# Mutating a nanobody against NrdI

The target is NrdI, a class Ib ribonucleotide reductase protein from Mycoplasmatota.

Target sequence: MLIVYDSLTGQTKRFASNLGFPSVHIKLYEYTHDKPILLVTRSINFGDIPQTTKTFLDQYHNLVVGVAVSGNKNWGENFGKAGEKIEALYQIPLILKFEGSGFISDRLLVKDWLIKKIGKEE

Starting nanobody, numbered sequentially rather than by an antibody scheme: QLQLVESGGGLVQAGGSMRLSCAASRNIEFSNMGWHRQAPGKQRELVAKIADGGTSYADSVKGRFTISRDNTKNTVYLQMNSLKVEDTAVYYCAALSFRSLRFYWGQGTQVTVSS

Computed backbone of the complex, before any changes:
């Protein structure tokens, strides 16, 4: 699995780099047909999808198995809303919303999500 | 190891219909399954996918193609209606495995649409 991250300030990069898989910046991604992608992206403008993320998903959403999105809890109902929009537009599961570079507990939620998917496969 | 075998391809006239089948070597009820296609000189592209949460389609086939699965037969289908010459390609079945963190692919089946 490859972590593809869309990061402006380094925060989503730090979350992606600590998930325990190889990671790459979204602008440096090179297509492969057999490697699933976990997308780590950010929300902009109170819940919008960044254009760099949208351009990537328009091309490669078939390989994206889940998305984690950063947000700001001060946005209330708009906290991490880009993740909900991605789920609706591309049928990609929203794994979690996190703040900043995330906590250890946020990364454990990603791990738990993967374990549940493995369990259903059997 | 997951094995996928496609069948049902062949020659069809434009406007015709065809159904592709993909037999899986194990239970696929909760698996992310999909059909992709590759025309000569082009990259492999998603046509349709089916997962626990539903189905999705490429814009170029929406309304004409339907993905479905029969979990009792471990088989995924692609019903293709109103076929066009541009639908000519090798069609590949794909499955995501979370256990191995890989996509698995069948060997492909040729679909040729003549005008």
């Amino acid at each position: 699995m490859l972590i593809v991250y869309d990061s402006l300030t380094g925060q989503t990069k730090r979350f992606a780099s600590n998930l325990g898989f190889p990671s790459v910046h979204i602008k440096l991604y090179e297509y492969t047909h057999d490697k699933p992608i976990l997308l780590v992206t950010r929300s902009i403008n109170f819940g919008d999808i960044p254009q760099t993320t949208k351009t990537f998903l328009d091309q490669y959403h078939n390989l994206v198995v889940g998305v984690a999105v950063s947000g700001n809890k001060n946005w209330g109902e708009n906290f991490g809303k880009a993740g909900e929009k991605i789920e609706a537009l591309y049928q990609i599961p929203l794994i979690l919303k996190f703040e900043g570079s995330g906590f250890i507990s946020d990364r454990l939620l990603v791990k738990d999500w993967l374990i549940k998917k493995i369990g259903k496969e059997e | 190891q997951l094995q996928l075998v496609e069948s049902g391809g062949g020659l069809v006239q434009a406007g015709g219909s065809m159904r592709l089948s993909c037999a899986a070597s194990r239970n696929i009820e909760f698996s992310n399954m999909g059909w992709h296609r590759q025309a000569p000189g082009k990259q492999r592209e998603l046509v349709a996918k089916i997962a626990d949460g539903g189905t999705s389609y490429a814009d170029s086939v929406k309304g004409r193609f339907t993905i479905s699965r029969d979990n009792t037969k471990n088989t995924v289908y692609l019903q293709m209606n109103s076929l066009k010459v541009e639908d000519t390609a090798v069609y590949y079945c794909a499955a995501l495995s979370f256990r191995s963190l890989r996509f698995y692919w069948g060997q492909g089946t040729q679909v040729t649409v003549s005008s």

Every structure and outcome here reflects a computed view of the interface, not a laboratory measurement.

## 1. Serine 56 to arginine

If binder serine 56 is mutated to arginine, binding is likely to be comparable. Both side chains lie against target Gln91 from CDR2, and the added length and charge find no new partner. The starting design remains the reference, the best so far against which each step is judged.

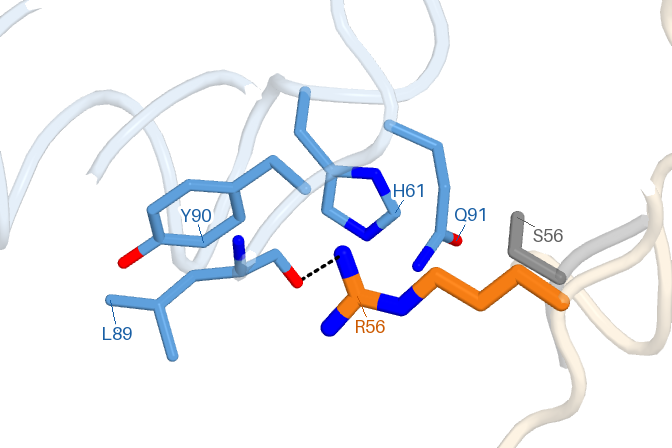
Serine 56 to arginine, with the old side chain gray, the new one orange, and target His61, Tyr90 and Gln91 blue. Here and below, any dashes link polar atoms that lie close in one sampled model; a bond that most other predictions lack is treated as absent in the text.

## 2. Arginine 99 to tyrosine

With arginine 99 to tyrosine, predicted affinity falls far below the reference. In CDR3, Arg99 touches target Ile118, makes a backbone hydrogen bond to Glu121 and pairs with Glu122. Tyrosine cannot form that salt bridge, which may matter in this background, but the variant has no reliable pose to inspect.

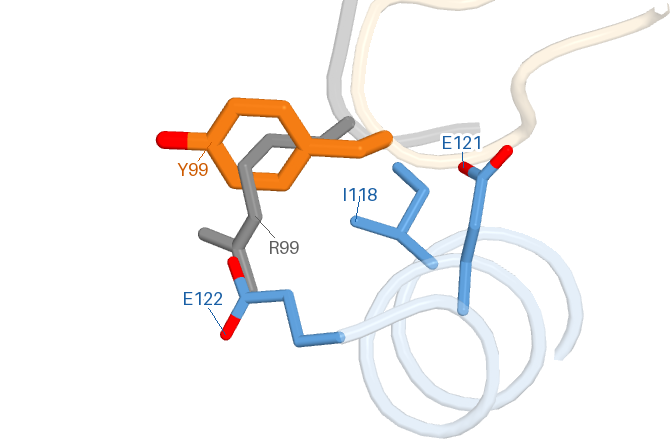
Arginine 99 to tyrosine, beside target Ile118, Glu121 and Glu122.

## 3. Glycine 54 to arginine, phenylalanine 103 to tryptophan

The binder with glycine 54 to arginine and phenylalanine 103 to tryptophan is expected to bind more avidly than the reference. In CDR3, Trp103 keeps the main-chain pairing with target Asp34 and the packing against Asp34, Pro36 and Leu63. It gives up Lys35 but hydrogen-bonds to the Leu63 backbone, which a phenyl ring cannot do.

Arg54 in CDR2 only grazes target Glu87 and Gln91. The indole's bond is a plausible contribution, but the mutations are not separated. Both enter the new reference.

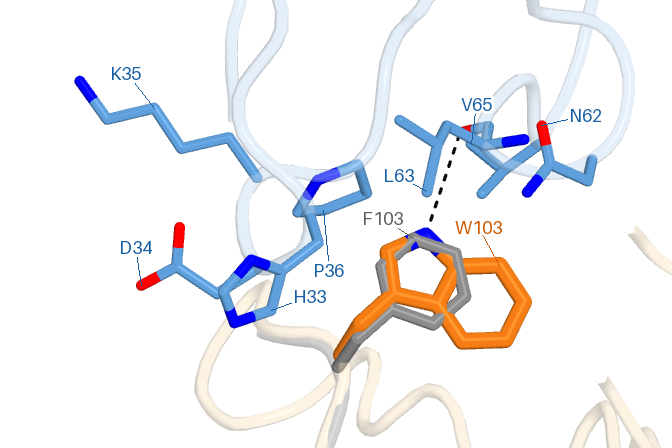
Phenylalanine 103 to tryptophan, beside target Asp34, Pro36 and Leu63.

## 4. Arginine 26 to histidine, tryptophan 103 to histidine

Mutating arginine 26 to histidine and tryptophan 103 to histidine is predicted to weaken binding greatly. In the reference, Arg26 of CDR1 forms a salt bridge with target Glu121, and Trp103 covers Pro36 and Leu63. Histidine is mostly neutral and smaller than either, so both contacts could suffer, though the variant cannot be placed with confidence.

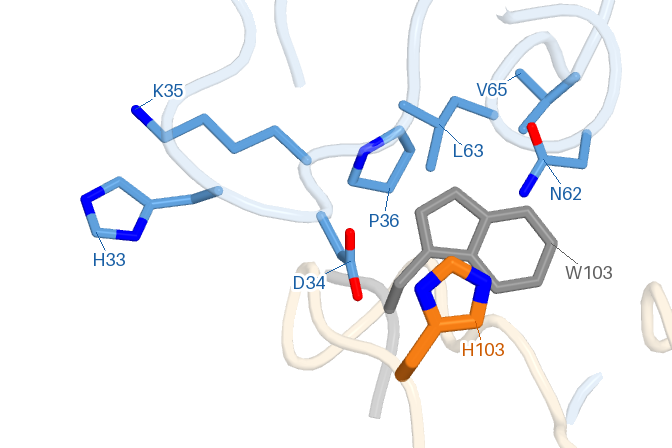
Tryptophan 103 to histidine, with target Asp34, Pro36 and Leu63.

## 5. Arginine 102 to lysine, tryptophan 103 to tyrosine

If arginine 102 goes to lysine and tryptophan 103 to tyrosine, binding is likely to be much poorer. Arg102 in CDR3 forms a salt bridge with target Asp34, the residue whose backbone pairs with Trp103. Although charge and aromaticity are conserved, reshaping both neighbours may loosen this patch. No dependable pose emerges to settle it.

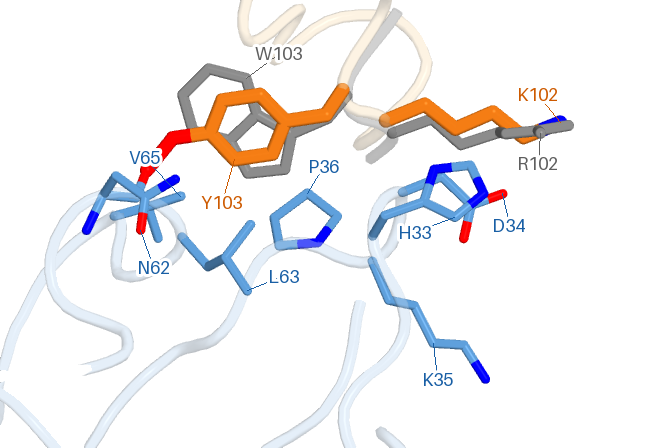
Arginine 102 to lysine and tryptophan 103 to tyrosine, near target Asp34, Pro36 and Leu63.

## 6. Phenylalanine 30 to tryptophan

With phenylalanine 30 to tryptophan, predicted affinity is retained. Either ring rests on target Lys120 from CDR1, and the larger one reaches nothing further. The reference keeps Phe30.

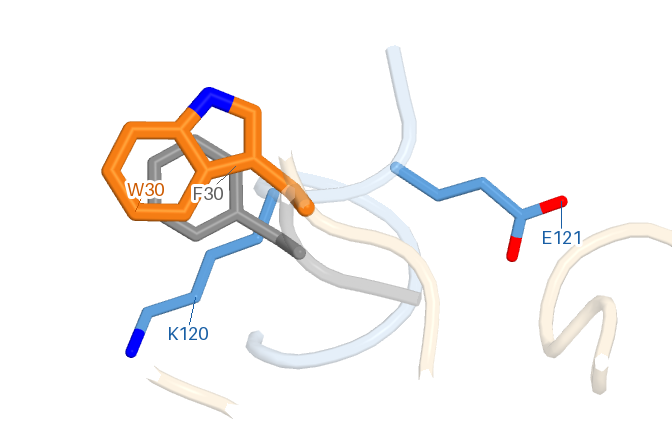
Phenylalanine 30 to tryptophan, beside target Lys120 and Glu121.

## 7. Leucine 96 to valine, tryptophan 103 to histidine

The binder with leucine 96 to valine and tryptophan 103 to histidine is expected to bind far less avidly. Leu96 in CDR3 lies on target Pro36 and Val65, sharing the proline with Trp103. Shrinking both probably leaves this nonpolar surface poorly covered, although the variant's placement is uncertain.

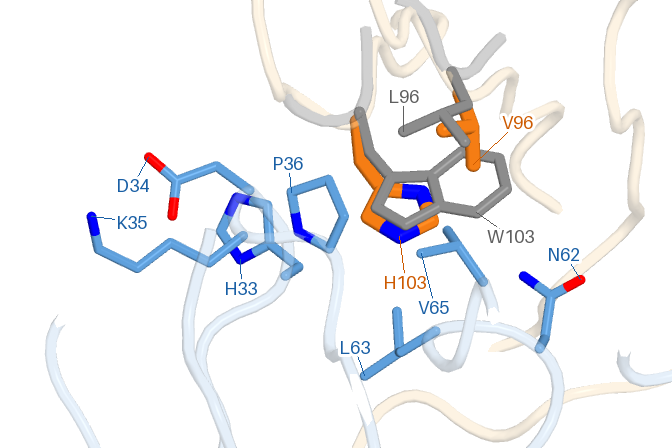
Leucine 96 to valine and tryptophan 103 to histidine, with target Pro36, Leu63 and Val65.

## 8. Arginine 26 to glycine, leucine 101 to tyrosine

Mutating arginine 26 to glycine and leucine 101 to tyrosine leaves predicted binding about as it is. Tyr101 in CDR3 takes over the leucine's contacts with target Met1 and Phe21. The salt bridge from position 26 to target Glu121 disappears, as does binder Lys49's bond to the target Tyr90 backbone, while binder Phe30 gains contact with Glu121. That bridge seems dispensable, or its loss is offset. Neither mutation is kept.

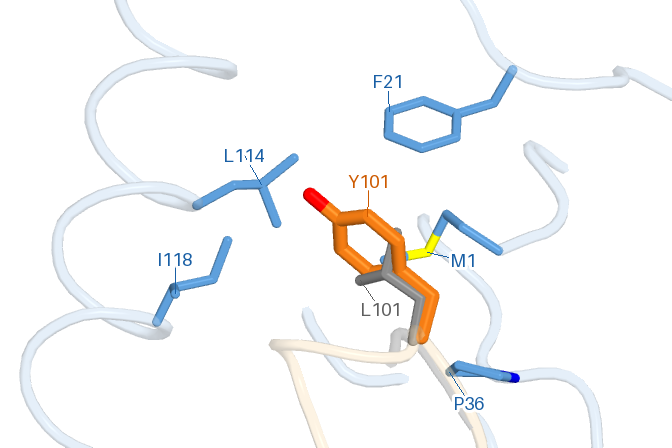
Leucine 101 to tyrosine, near target Met1 and Phe21.

## 9. Phenylalanine 30 to glutamate, arginine 99 to tyrosine

If phenylalanine 30 goes to glutamate and arginine 99 to tyrosine, binding is likely to be poorer. Glu30 loses touch with target Lys120 despite the complementary charge. Tyr99 keeps the backbone bond to target Glu121 but lets go of Glu122, and binder Arg26 loses its salt bridge too.

New framework contacts, from His36 to target Asn62 and Leu46 to target His61, do not compensate. A more negative binder may suit the target's acidic tail less well.

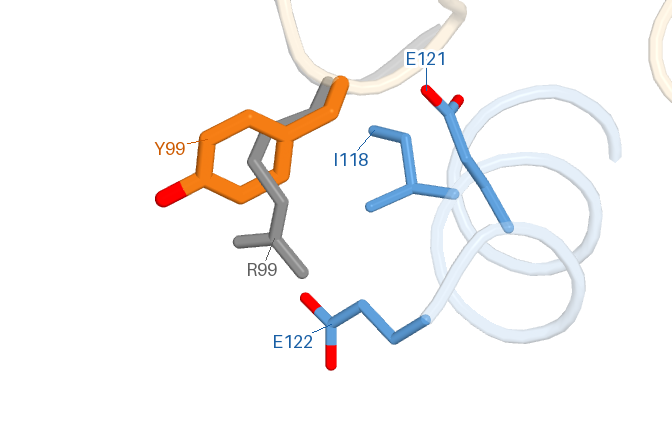
Arginine 99 to tyrosine, with target Ile118, Glu121 and Glu122.

## 10. Serine 97 to arginine

With serine 97 to arginine, computed affinity stays near the reference. Ser97 in CDR3 hydrogen-bonds to target Glu121, whereas arginine only brushes it, and binder Arg26 loses its bridge to that glutamate. Extra positive charge apparently buys nothing here, and Ser97 stays.

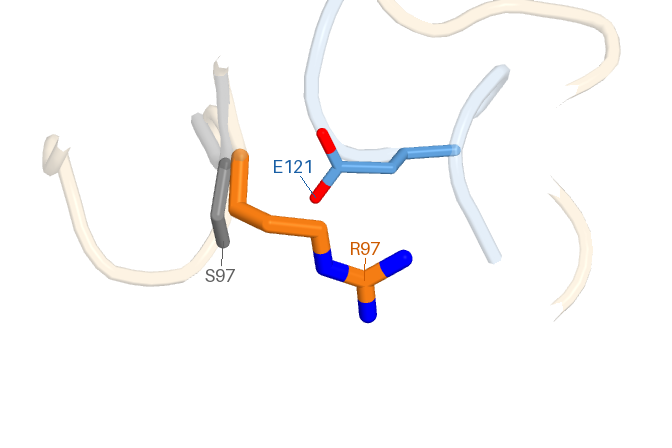
Serine 97 to arginine, beside target Glu121.

## 11. Phenylalanine 98 to aspartate, arginine 99 to tyrosine

The binder with phenylalanine 98 to aspartate and arginine 99 to tyrosine is expected to bind much less avidly. Phe98 in CDR3 nestles among target Val65, Trp113, Leu114, Lys117 and Ile118, a largely nonpolar site where burying a carboxylate should be costly. There is no trustworthy pose, however, and Tyr99 was damaging alone in step 2, so the blame cannot be apportioned.

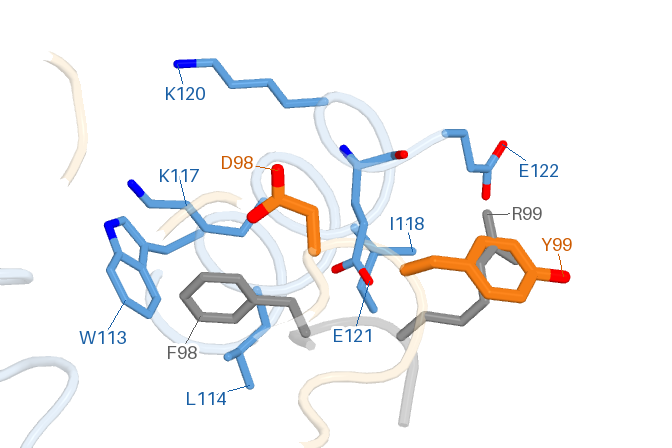
Phenylalanine 98 to aspartate and arginine 99 to tyrosine, laid onto the reference pose near target Trp113, Ile118 and Glu122.

## 12. Phenylalanine 98 to lysine

Mutating phenylalanine 98 to lysine is predicted to weaken binding severely. This single mutation isolates the position, and the binder no longer settles convincingly on the target. A flexible, charged chain is presumably a poor substitute for a ring against target Trp113 and Ile118, especially with Lys117 alongside.

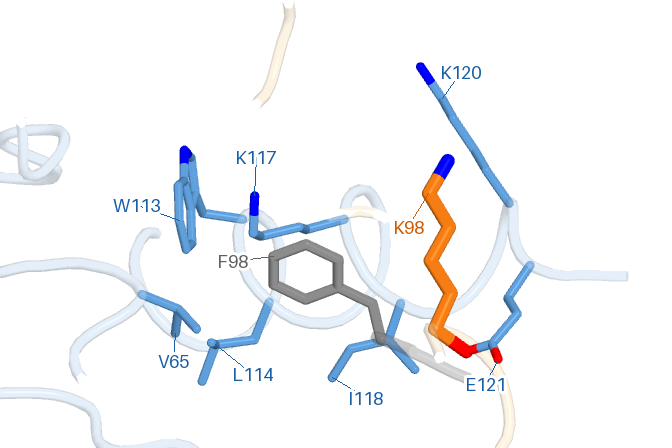
Phenylalanine 98 to lysine, among target Val65, Trp113, Lys117 and Ile118.

## 13. Aspartate 52 to glutamine, phenylalanine 98 to aspartate

If aspartate 52 goes to glutamine and phenylalanine 98 to aspartate, binding is likely to be far poorer. In the reference, Asp52 of CDR2 pairs with target Lys117, which also flanks the Phe98 ring. The variant removes both charge and ring and has no well-defined pose. Step 12 suggests that losing the ring could suffice, leaving the cost of Gln52 unknown.

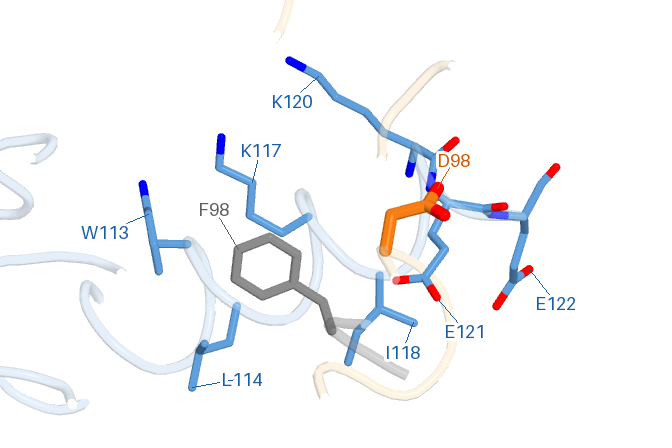
Phenylalanine 98 to aspartate, laid onto the reference pose beside target Trp113, Lys117 and Ile118.

## 14. Serine 56 to tyrosine

With serine 56 to tyrosine, predicted affinity improves over the reference. Serine meets only target Gln91, while tyrosine also spreads across His61 and Tyr90 and hydrogen-bonds to His61. Binder Lys49 gains a bond to that histidine too, and Arg54 now packs and forms a salt bridge with target Glu87.

Since arginine at 56 made little difference in step 1, the benefit probably comes from a broad ring rather than size alone. Tyr56 joins the reference.

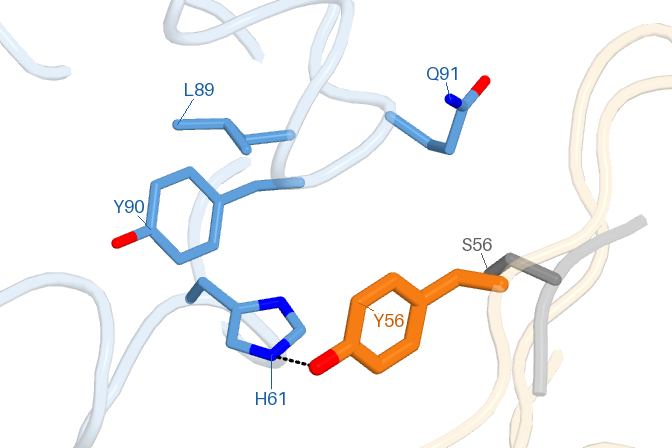
Serine 56 to tyrosine, beside target His61, Tyr90 and Gln91.

## 15. Phenylalanine 98 to glycine, tryptophan 103 to phenylalanine

The binder with phenylalanine 98 to glycine and tryptophan 103 to phenylalanine is expected to bind far less avidly. Glycine offers nothing to the site around target Trp113, and Phe103 cannot bond to the target Leu63 backbone. The pose is unresolved, but the starting design accommodates Phe103, so suspicion falls mainly on Gly98.

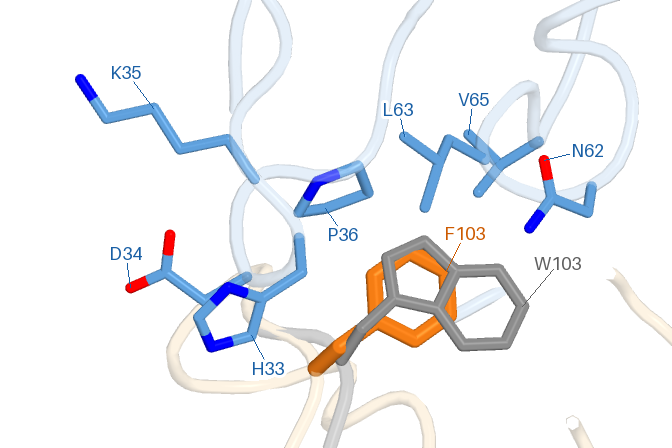
Tryptophan 103 to phenylalanine, with target Asp34, Pro36 and Leu63.

## 16. Methionine 33 to valine, phenylalanine 98 to tryptophan

Mutating methionine 33 to valine and phenylalanine 98 to tryptophan is predicted to strengthen binding. Trp98 preserves the contacts with target Val65, Trp113, Lys117 and Ile118 and the backbone bond to Glu121, and now leans on Glu121 as well. The larger ring may fill the site better.

Position 33 in CDR1 makes no persistent target contact before or after, though an indirect effect cannot be excluded. Both mutations pass into the reference.

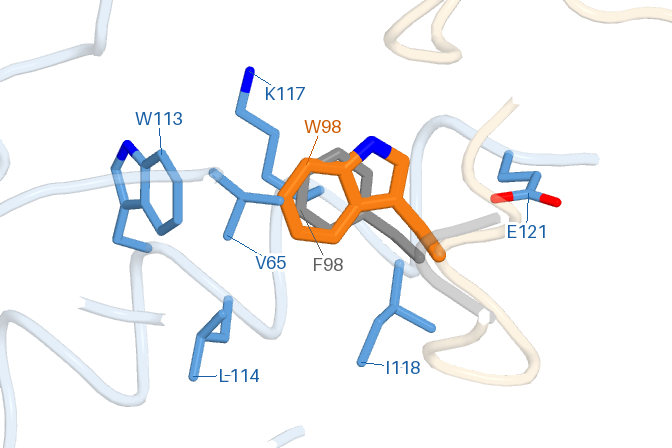
Phenylalanine 98 to tryptophan, among target Val65, Trp113, Lys117, Ile118 and Glu121.

## 17. Arginine 102 to lysine, tryptophan 103 to asparagine

If arginine 102 goes to lysine and tryptophan 103 to asparagine, binding is likely to be poorer. Lys102 touches target Asp34 without the salt bridge. Asn103 keeps the main-chain pairing but loses target Pro36 and Leu63. Binder His36 also loses its bond to target Asn62, and Leu96 its contact with target Val65. Backbone pairing apparently needs side-chain support.

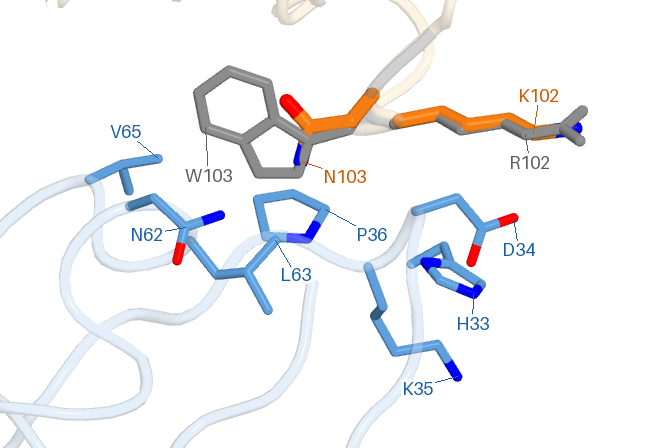
Arginine 102 to lysine and tryptophan 103 to asparagine, near target Asp34, Pro36 and Leu63.

## 18. Arginine 54 to serine, tryptophan 103 to phenylalanine

With arginine 54 to serine and tryptophan 103 to phenylalanine, modelled affinity is retained. Ser54 gives up the bridge to target Glu87 and merely skims Gln91. Phe103 loses the indole's hydrogen bond but still covers target Asp34, Pro36 and Leu63. In the framework, Trp105 gains packing on target His33, while His36 releases target Asn62.

The lost polar contacts thus seem nonessential in this background. The reference is unchanged.

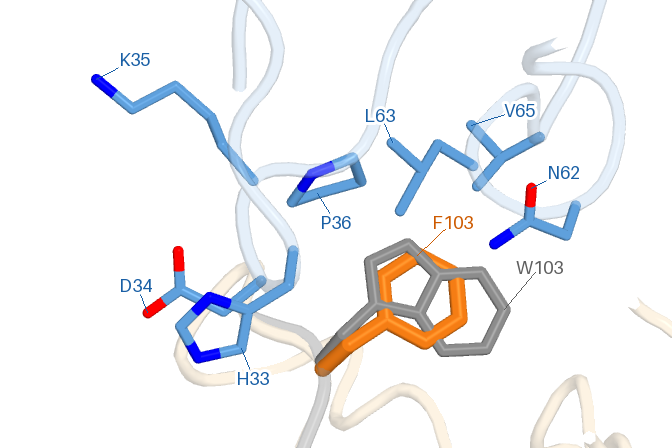
Tryptophan 103 to phenylalanine, beside target His33, Asp34, Pro36 and Leu63.

## 19. Arginine 99 to isoleucine, tryptophan 103 to tyrosine

The binder with arginine 99 to isoleucine and tryptophan 103 to tyrosine is expected to bind about as avidly as the reference. Arg99 no longer bridges to target Glu122 in this background, and isoleucine keeps the backbone bond to Glu121 while touching both glutamates. Tyr103 preserves the ring packing and bonds to the target backbone at Asn62 instead of Leu63.

Binder His36 and Leu96 lose their respective contacts with target Asn62 and Val65. Tyrosine at 103 can evidently be tolerated, so step 5 may reflect its pairing with Lys102 or the earlier background. Neither mutation is kept.

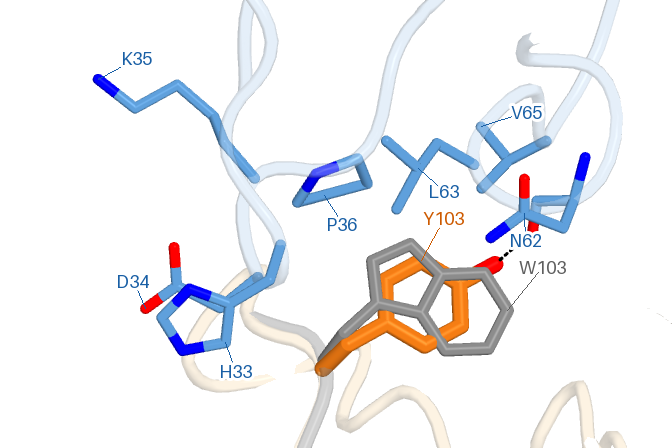
Tryptophan 103 to tyrosine, with target Asp34, Pro36, Asn62 and Leu63.

## The final design and what the predictions favor

The best design is the reference from step 16, which has a confidently modelled interface and is predicted to bind far better than the start. It carries methionine 33 to valine, glycine 54 to arginine, serine 56 to tyrosine, phenylalanine 98 to tryptophan and phenylalanine 103 to tryptophan.

Final sequence: QLQLVESGGGLVQAGGSMRLSCAASRNIEFSNVGWHRQAPGKQRELVAKIADGRTYYADSVKGRFTISRDNTKNTVYLQMNSLKVEDTAVYYCAALSWRSLRWYWGQGTQVTVSS

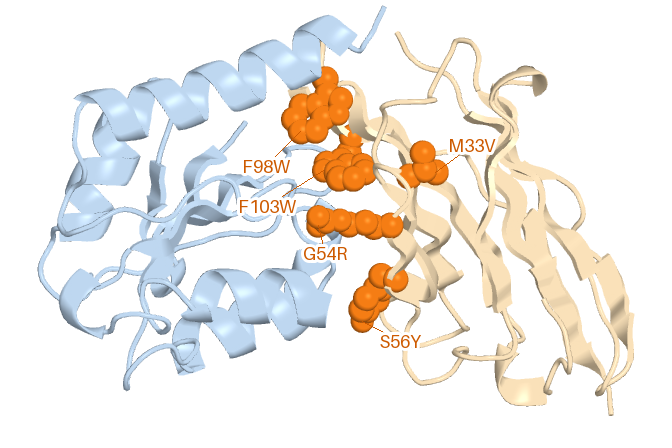
The final complex, with the target pale blue, the binder pale orange and side chains that differ from the start as orange spheres.

The predictions favor aromatic side chains at binder positions 98, 103 and 56. Position 98 wants a large ring against target Val65, Trp113, Lys117 and Ile118, with tryptophan in the best design. Position 103 wants a ring over target Pro36 and Leu63 while its backbone pairs with Asp34. Tryptophan serves, and phenylalanine or tyrosine is tolerated in variants of the final design. At 56, tyrosine is favored for spanning target His61, Tyr90 and Gln91.

Around these, the predictions support keeping Leu96 on target Pro36 and Arg102 paired with target Asp34, although neither was mutated alone. Binder positions 26, 54, 97 and 101 look more permissive, position 30 accepts phenylalanine or tryptophan, and 99 accepts arginine or, in the setting tried, isoleucine. The predictions argue against charge or glycine at 98 and tyrosine at 99, and, from paired mutations only, against histidine or asparagine at 103 and glutamate at 30.